# Side-chain preferences of a nanobody against a Chloroflexota HAD family hydrolase

A site built mostly from loops, with aromatic rings lying beside charged groups and backbone amides, poses a mixed chemical problem. A binder must cover the nonpolar surfaces while compensating any polar groups that it takes out of water. The target here, a HAD family hydrolase from Chloroflexota (possibly a single domain of it), presented such a site to a 125-residue nanobody. All structures were computed, and each effect was inferred by comparing modelled interfaces rather than measured.

Target sequence: MRLKIFFDVDYTILAVDNSLRPGTRDTFEKLISDGHDVYIWSGVGLRNAEIRHHDLQDLVSGVYRKPIQNYVAGLLEFDVPHWPDFVIDDYPEIVETFGGVVCQPYYFRSASDDEMERIYGIISEFAETGESAQVGYRAATNGRPPTQE

Starting nanobody: QVQLQESGGGLVQPGGSLRLSCAASGLDISKSDVGWFRQAPGKEREFVAMIRFSGGYTDYADSVKGRFTISRDNGKNTVYLQMDSLKPEDTAVYYCAAFEFIYRNGQLVYLSSSWGQGTQVTVSS

Folding the sequences together gives this model.
Amino acid sequence: MRLKIFFDVDYTILAVDNSLRPGTRDTFEKLISDGHDVYIWSGVGLRNAEIRHHDLQDLVSGVYRKPIQNYVAGLLEFDVPHWPDFVIDDYPEIVETFGGVVCQPYYFRSASDDEMERIYGIISEFAETGESAQVGYRAATNGRPPTQE
Amino acid sequence: QVQLQESGGGLVQPGGSLRLSCAASGLDISKSDVGWFRQAPGKEREFVAMIRFSGGYTDYADSVKGRFTISRDNGKNTVYLQMDSLKPEDTAVYYCAAFEFIYRNGQLVYLSSSWGQGTQVTVSS
């Protein structure tokens, strides 16, 4: 299953000291190799500068504003042109809306943090089976609308 | 000028309690995520507790859940960490940090981060 995967920025891939969560680049590379598209979004605005600072710009298919409420309607409001098939976020409500993983928050740099490896495993299970039994996985409340070609 | 001033550290016996304060000036904690972090000698700085301005959510490291409580008094522009049932492994320098957001053109925009100087907590018999 090919997925459009949306990662939150703050507390998900970046800590408060602007450190990149260990394994983020490797995970993005593996997801792209698996045939997925990786997107970045944030409730605080467009984070292109942070993505460039960490040399991730070649791995990310788009950068958008994230709705912080009314998540489905917010896709149109913020001109997000893709349905999020899988969302990685420390905030459960948006994850429960679209399906994905509620991750452990990454508040401060930690070389021993291994959450990105766990997240990759969950994405891989979901892509193969349509579900996961792992902690933090949430099935979508709102499925992708039927689309016409 | 933004300043965060921690206070309330000290020496306490195991099972005792302390309340740390983080008094802010030059920023509005009601529009900030504010957290407590700690660093023991020879260890990396680690997350302890966070209070988020949006939704008022609190979050804790597993090692302190049920023992520590973070709270905010917007009138005093101060964040507190109530530490109960203290253990020797809680011995560390405790830092507060604030992550300020502003509302611009109908959107939240990240503005800045600030760190305090730290306060020592020692739990020893």

Residues were numbered sequentially along each chain, without an antibody numbering scheme. Each mutant was made from the best design so far, termed the incumbent.

## CDR3 beside target V16

Following S113V, the complex was predicted to be less stable, and the starting design remained the incumbent. Binder S113, in CDR3, had only grazed target V16, and the mutant could not be placed reliably. Valine replaces a small polar side chain with a branched nonpolar one, but so marginal a contact did not explain the loss.

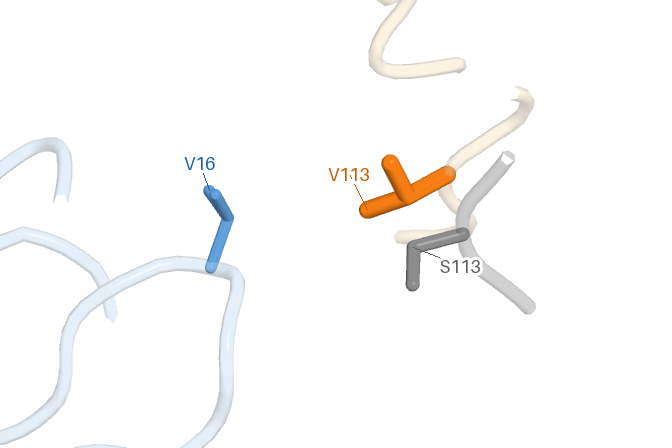
Binder S113V beside target V16, with the old side chain in gray, the new one in orange and the target in blue. In every panel, a dashed line is a polar contact in that particular model; the text goes by what most predictions agree on, which may be fewer bonds.

## CDR2 and its neighbors around target D90, Y91 and Y107

The binder with F53W and S54R was expected to bind more avidly than the incumbent, and both CDR2 mutations were carried forward. Neither ring at position 53 made a consistent contact at this stage. Whereas S54 had merely brushed target Y91, the longer R54 lay against that ring and hydrogen-bonded to the backbone of target I68. Binder Y57 also gained contact with target P92, and binder Y103 with target I68. The contacts pointed toward position 54, but neither mutation was tested alone.

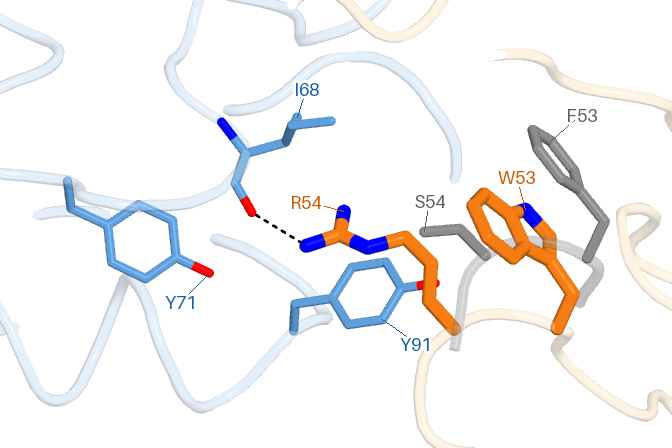
Binder S54R and F53W with target I68, Y71 and Y91.

Variant R52K, assessed against the target, showed a loss in predicted affinity and was discarded. Binder R52 had rested against target Y11, Y91 and Y107, hydrogen-bonding to Y91 and Y107 and forming a salt bridge with target D90. Lysine preserved all of this except the hydrogen bond to Y91. The recently gained contacts of binder Y57 and Y103 disappeared, and binder R54 came close to the similarly charged target K66. Charge alone apparently could not replace arginine's flat guanidinium group, which suits aromatic surroundings and donates hydrogen bonds in several directions.

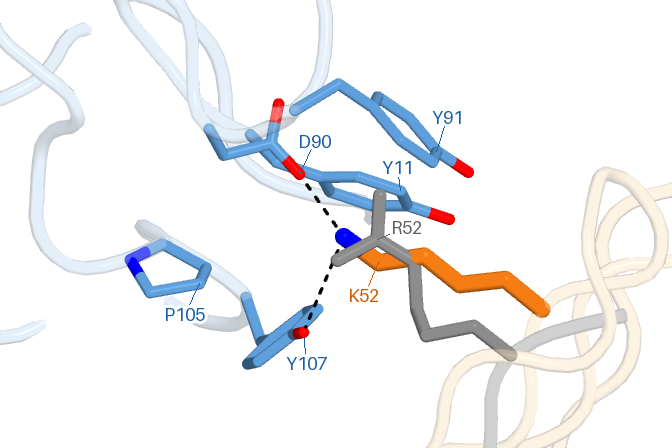
Binder R52K with target Y11, D90, Y91 and Y107.

Introduced into the incumbent, D33Y and Y57F produced a large loss in computed binding and were not retained. Binder D33, in CDR1, had hydrogen-bonded to target Y11, while binder Y57 had touched target Y91 and P92 and hydrogen-bonded to target E93. No dependable arrangement emerged for the mutant. Crowding at position 33 or removal of the hydroxyl at position 57 could have contributed, but their effects were not separable.

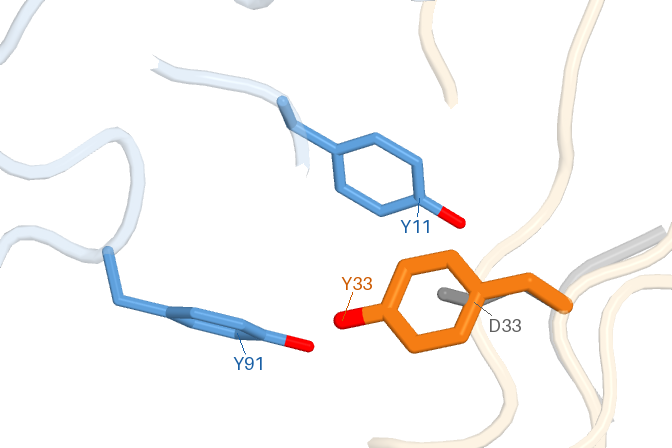
Binder D33Y, overlaid on the earlier design's pose, with target Y11 and Y91.

In models of the complex, the R52F mutant bound far less favorably than the incumbent and was rejected. Its position on the target was uncertain. Although phenylalanine might seem suited to a cluster of tyrosines, it could supply neither the salt bridge to target D90 nor the hydrogen bonds to target Y91 and Y107, which probably mattered.

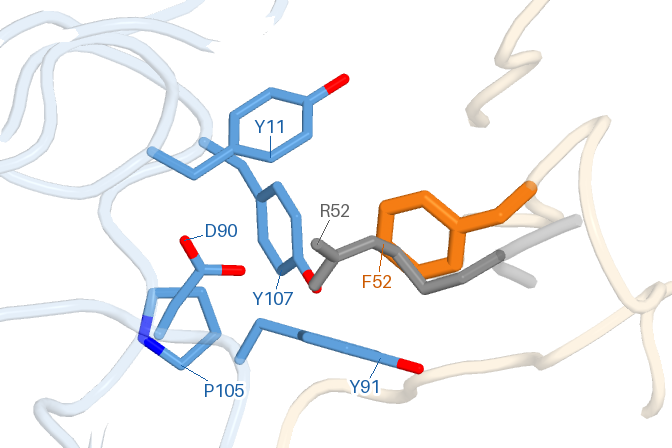
Binder R52F with target Y11, D90, Y91 and Y107.

Following R52I, the modelled complex was much less stable, and arginine again stayed. The mutant had no well-defined binding geometry. Isoleucine is shorter, branched near the backbone and nonpolar, so it presumably sacrificed both the reach and the polar interactions of R52.

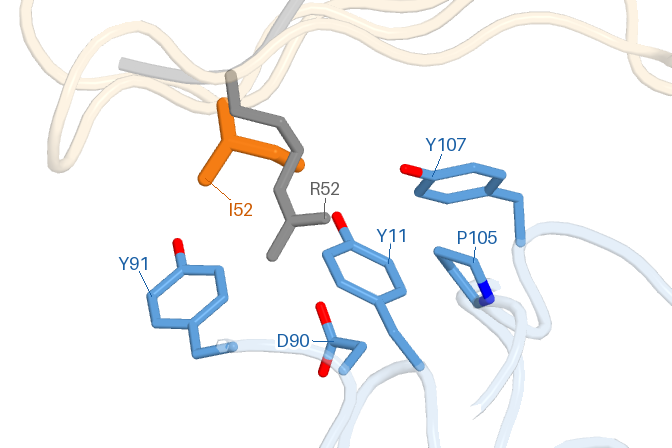
Binder R52I with target Y11, D90, Y91 and Y107.

The binder with Y57R was predicted to bind more avidly than the incumbent and replaced it. This CDR2 position exchanged its contacts with target Y91, P92 and E93 for a salt bridge to target D90 and a hydrogen bond to the backbone of that residue. D90 was already paired with binder R52, and the result suggested that this acidic spot could profitably accommodate another cation.

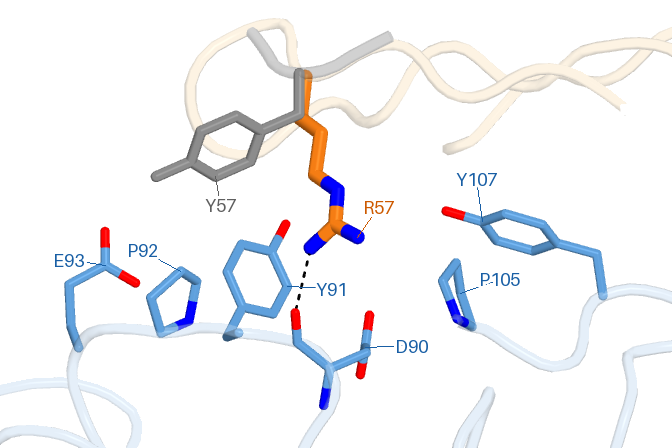
Binder Y57R with target D90, Y91, P92 and E93.

Variant R54W registered a loss in computed affinity and was set aside. Binder R54 had hydrogen-bonded to the backbone of target I68 and, through its own backbone, to target Y91. Tryptophan maintained no persistent contact, perhaps because its rigid double ring fitted poorly where the flexible arginine had lain.

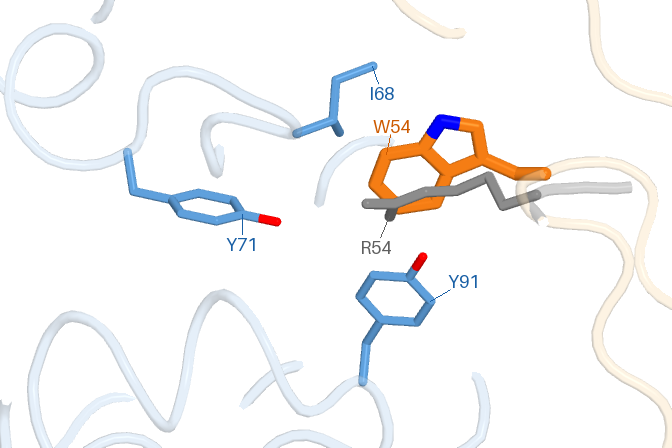
Binder R54W with target I68, Y71 and Y91.

Introduced into the incumbent, D59L caused a large loss in predicted binding and was dropped. Binder D59, in CDR2, had both touched and hydrogen-bonded to target Y107, whereas the mutant could not be positioned with confidence. Leucine branches much as aspartate does but cannot accept a side-chain hydrogen bond, suggesting that this tyrosine favored a polar partner.

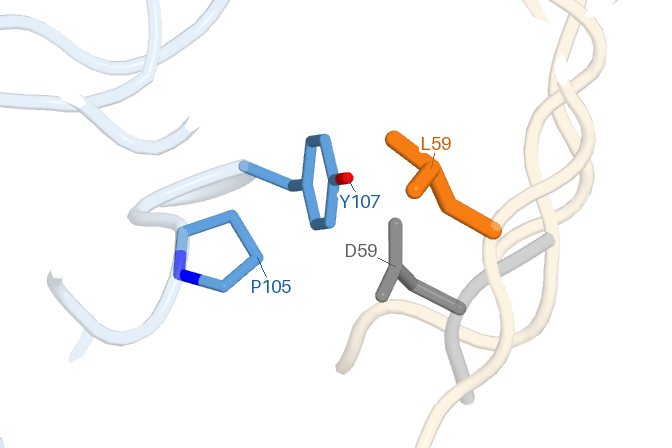
Binder D59L with target P105 and Y107.

When modelled with the target, the R52V mutant bound less favorably than the incumbent and was not adopted. Valine still touched target Y107 but lost the hydrogen bond to it, the packing with target Y11 and Y91, and the salt bridge to target D90. Meanwhile, binder D33 gained packing against Y11, and binder R57 a hydrogen bond to Y107. R57, absent when phenylalanine and isoleucine were tried, may have cushioned the loss, although the milder outcome could also have reflected valine's smaller size.

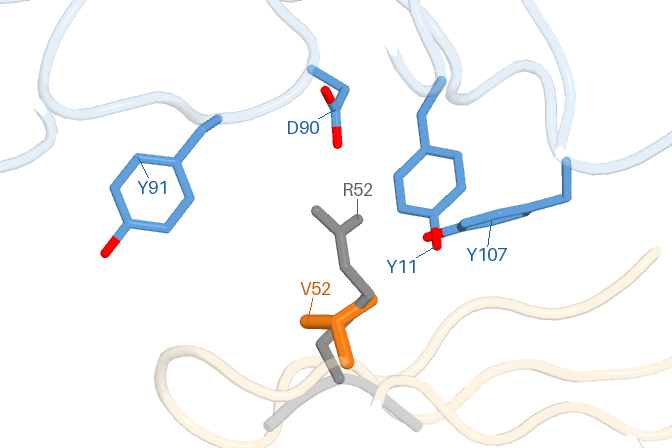
Binder R52V with target Y11, D90, Y91 and Y107.

Following R54H and D59W together, the complex was computed to be far less stable, and neither mutation was kept. The original residues had hydrogen-bonded to target I68 and Y91 from position 54 and to target Y107 from position 59. The mutant yielded no trustworthy structure for comparison. The result resembled that of D59L, consistent with a need for aspartate, but a contribution from histidine could not be excluded.

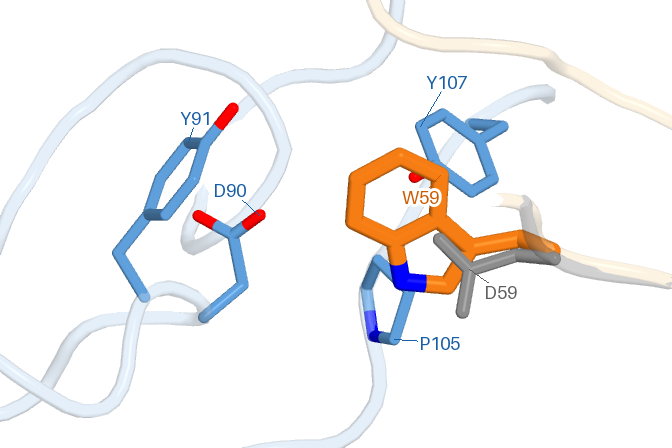
Binder D59W, overlaid on the earlier design's pose, with target D90, Y91, P105 and Y107.

## CDR3 along the target loops bearing D10 and V44

The binder with F99K was expected to bind far more avidly and became the incumbent. Binder F99, in CDR3, had contacted only target V16. Lysine lay against target D10, Y11 and V16, formed a salt bridge with D10, and hydrogen-bonded to target N18 and the backbone of target A15 and V16. New packing also appeared between binder D33, F37 and M50 and target Y11, Y107 and V16, respectively.

Lysine's hydrocarbon stem apparently preserved the nonpolar contact while its ammonium group satisfied acceptors that a phenyl ring could not. These gains seemed to outweigh the nearby positive charge of target R47.

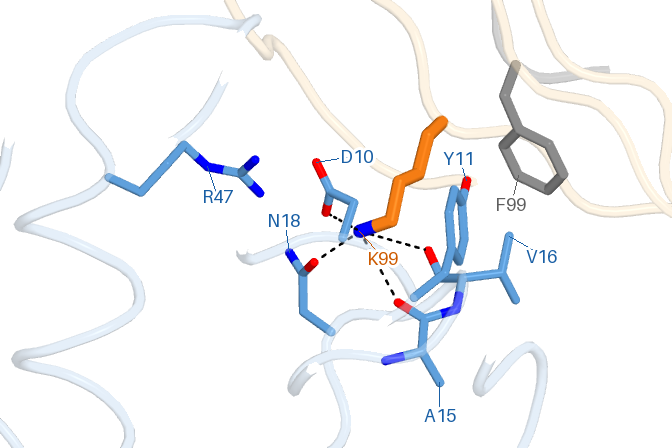
Binder F99K with target D10, Y11, A15, V16, N18 and R47.

Variant L108V showed reduced affinity in the prediction, so leucine was retained. The backbone of binder L108 had hydrogen-bonded to target R65, whereas valine instead leaned on target V44. Binder F37, A97 and K99 lost their packing with target Y107, V16 and D10, respectively. Branching close to the backbone may have shifted CDR3, spreading the effect of an outwardly conservative mutation.

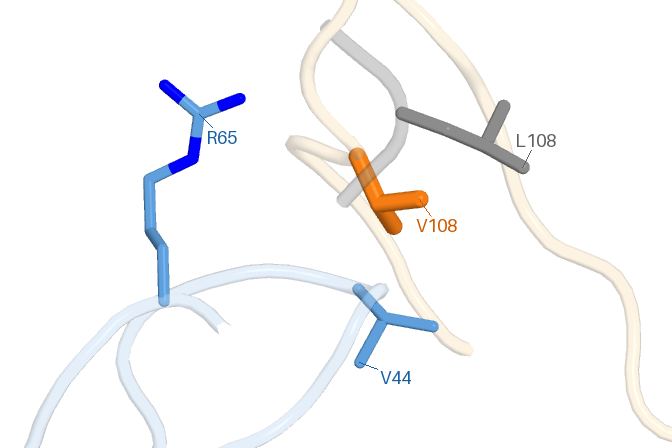
Binder L108V with target V44 and R65.

Introduced together into the incumbent, V109L and S113N lowered predicted binding and were discarded. Binder V109 had lightly touched target V44, G45 and R65, but leucine made no lasting contact. Binder S113 by now hydrogen-bonded to the backbone of target V16, and asparagine preserved that bond. Packing was nevertheless lost between binder F37 and target Y107, and between binder M50 and A97 and target V16. Either larger side chain might have altered how the nanobody was seated.

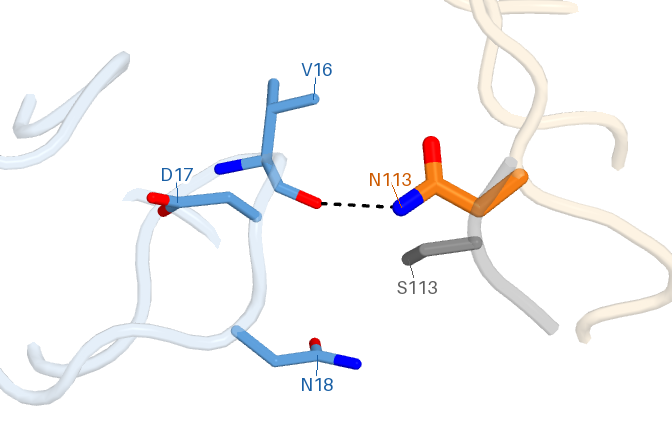
Binder S113N with target V16, D17 and N18.

In the computed complex, the Y110W mutant bound less favorably than the incumbent and was rejected. Binder Y110 had hydrogen-bonded to target N18, paired backbone to backbone with target V44, and nestled against target V44, R47 and E50. Tryptophan kept only a glancing contact with R47, and the same packing by binder F37, M50 and A97 was again lost. The position appeared to suit the size and hydroxyl of tyrosine better than a larger ring system.

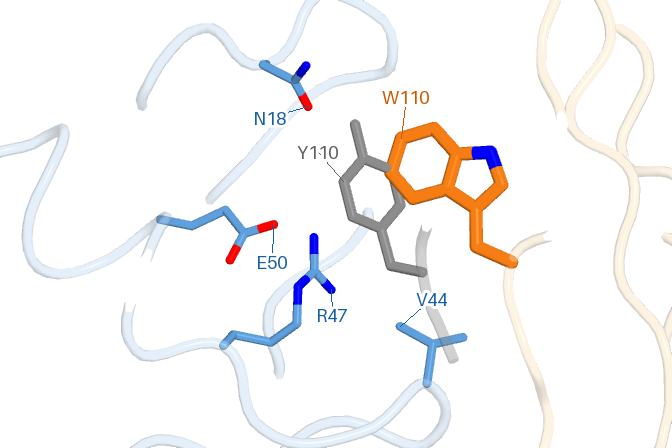
Binder Y110W with target N18, V44, R47 and E50.

## CDR2 beside target I68

Following R54F, the complex was predicted to be about equally stable, and the incumbent stood. Phenylalanine preserved the packing that binder R54 now made with target I68 and Y91, along with the hydrogen bond from its own backbone to Y91. It gave up hydrogen bonds to target Y71 and the I68 backbone but removed a positive charge near target K66, changes that may have cancelled. Unlike tryptophan, tested in an earlier incumbent, the smaller ring appeared to fit.

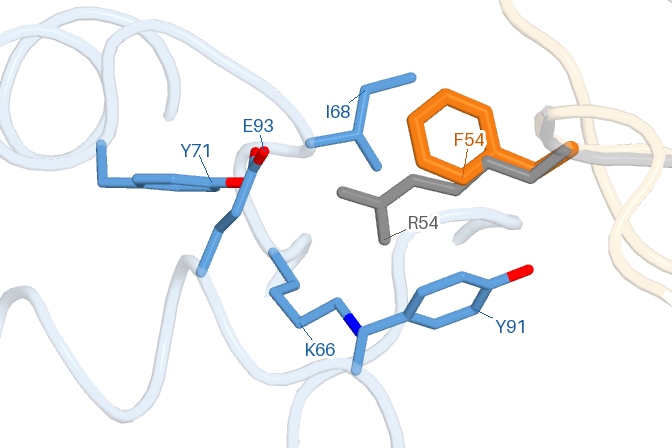
Binder R54F with target K66, I68, Y71 and Y91.

## The interface as a whole

The best design carried F53W, S54R, Y57R and F99K. It was predicted to bind far better than the starting nanobody, through a confidently modelled interface in which binder W53 now touched target I68.

Final nanobody: QVQLQESGGGLVQPGGSLRLSCAASGLDISKSDVGWFRQAPGKEREFVAMIRWRGGRTDYADSVKGRFTISRDNGKNTVYLQMDSLKPEDTAVYYCAAKEFIYRNGQLVYLSSSWGQGTQVTVSS

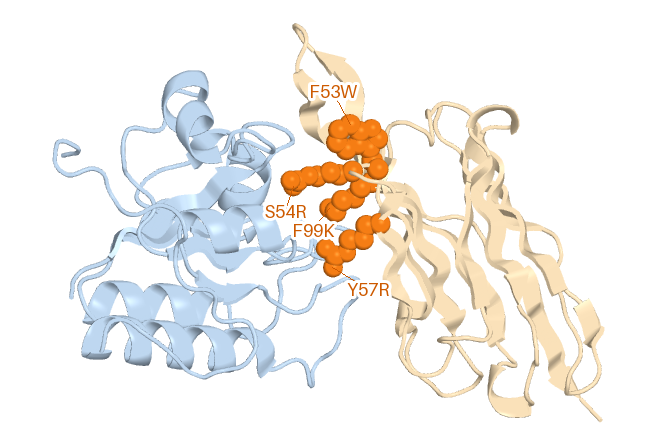
The final complex, with the target in pale blue, the binder in pale orange and side chains differing from the start as orange spheres.

The predictions favored long cationic side chains at the target's aspartates: lysine at binder position 99 for D10 and nearby backbone acceptors, and arginine at 52 and 57 for D90 and its aromatic surroundings. They also favored keeping binder D59 against target Y107, and binder L108, Y110 and S113 in CDR3. Position 54 accepted arginine or phenylalanine, both able to pack against target I68 and Y91. Binder D33, the partner of target Y11, was never changed alone, and framework residues F37, R45, F47 and W115, which together covered target Y107 and F108, went untested.

The predictions disfavored nonpolar replacements at binder positions 52 and 59, even lysine at 52, tryptophan at 54 or 110, and valine at 108 or 113. Despite its many aromatic residues, the modelled site responded best to side chains that combined packing with well-placed charges and hydrogen bonds.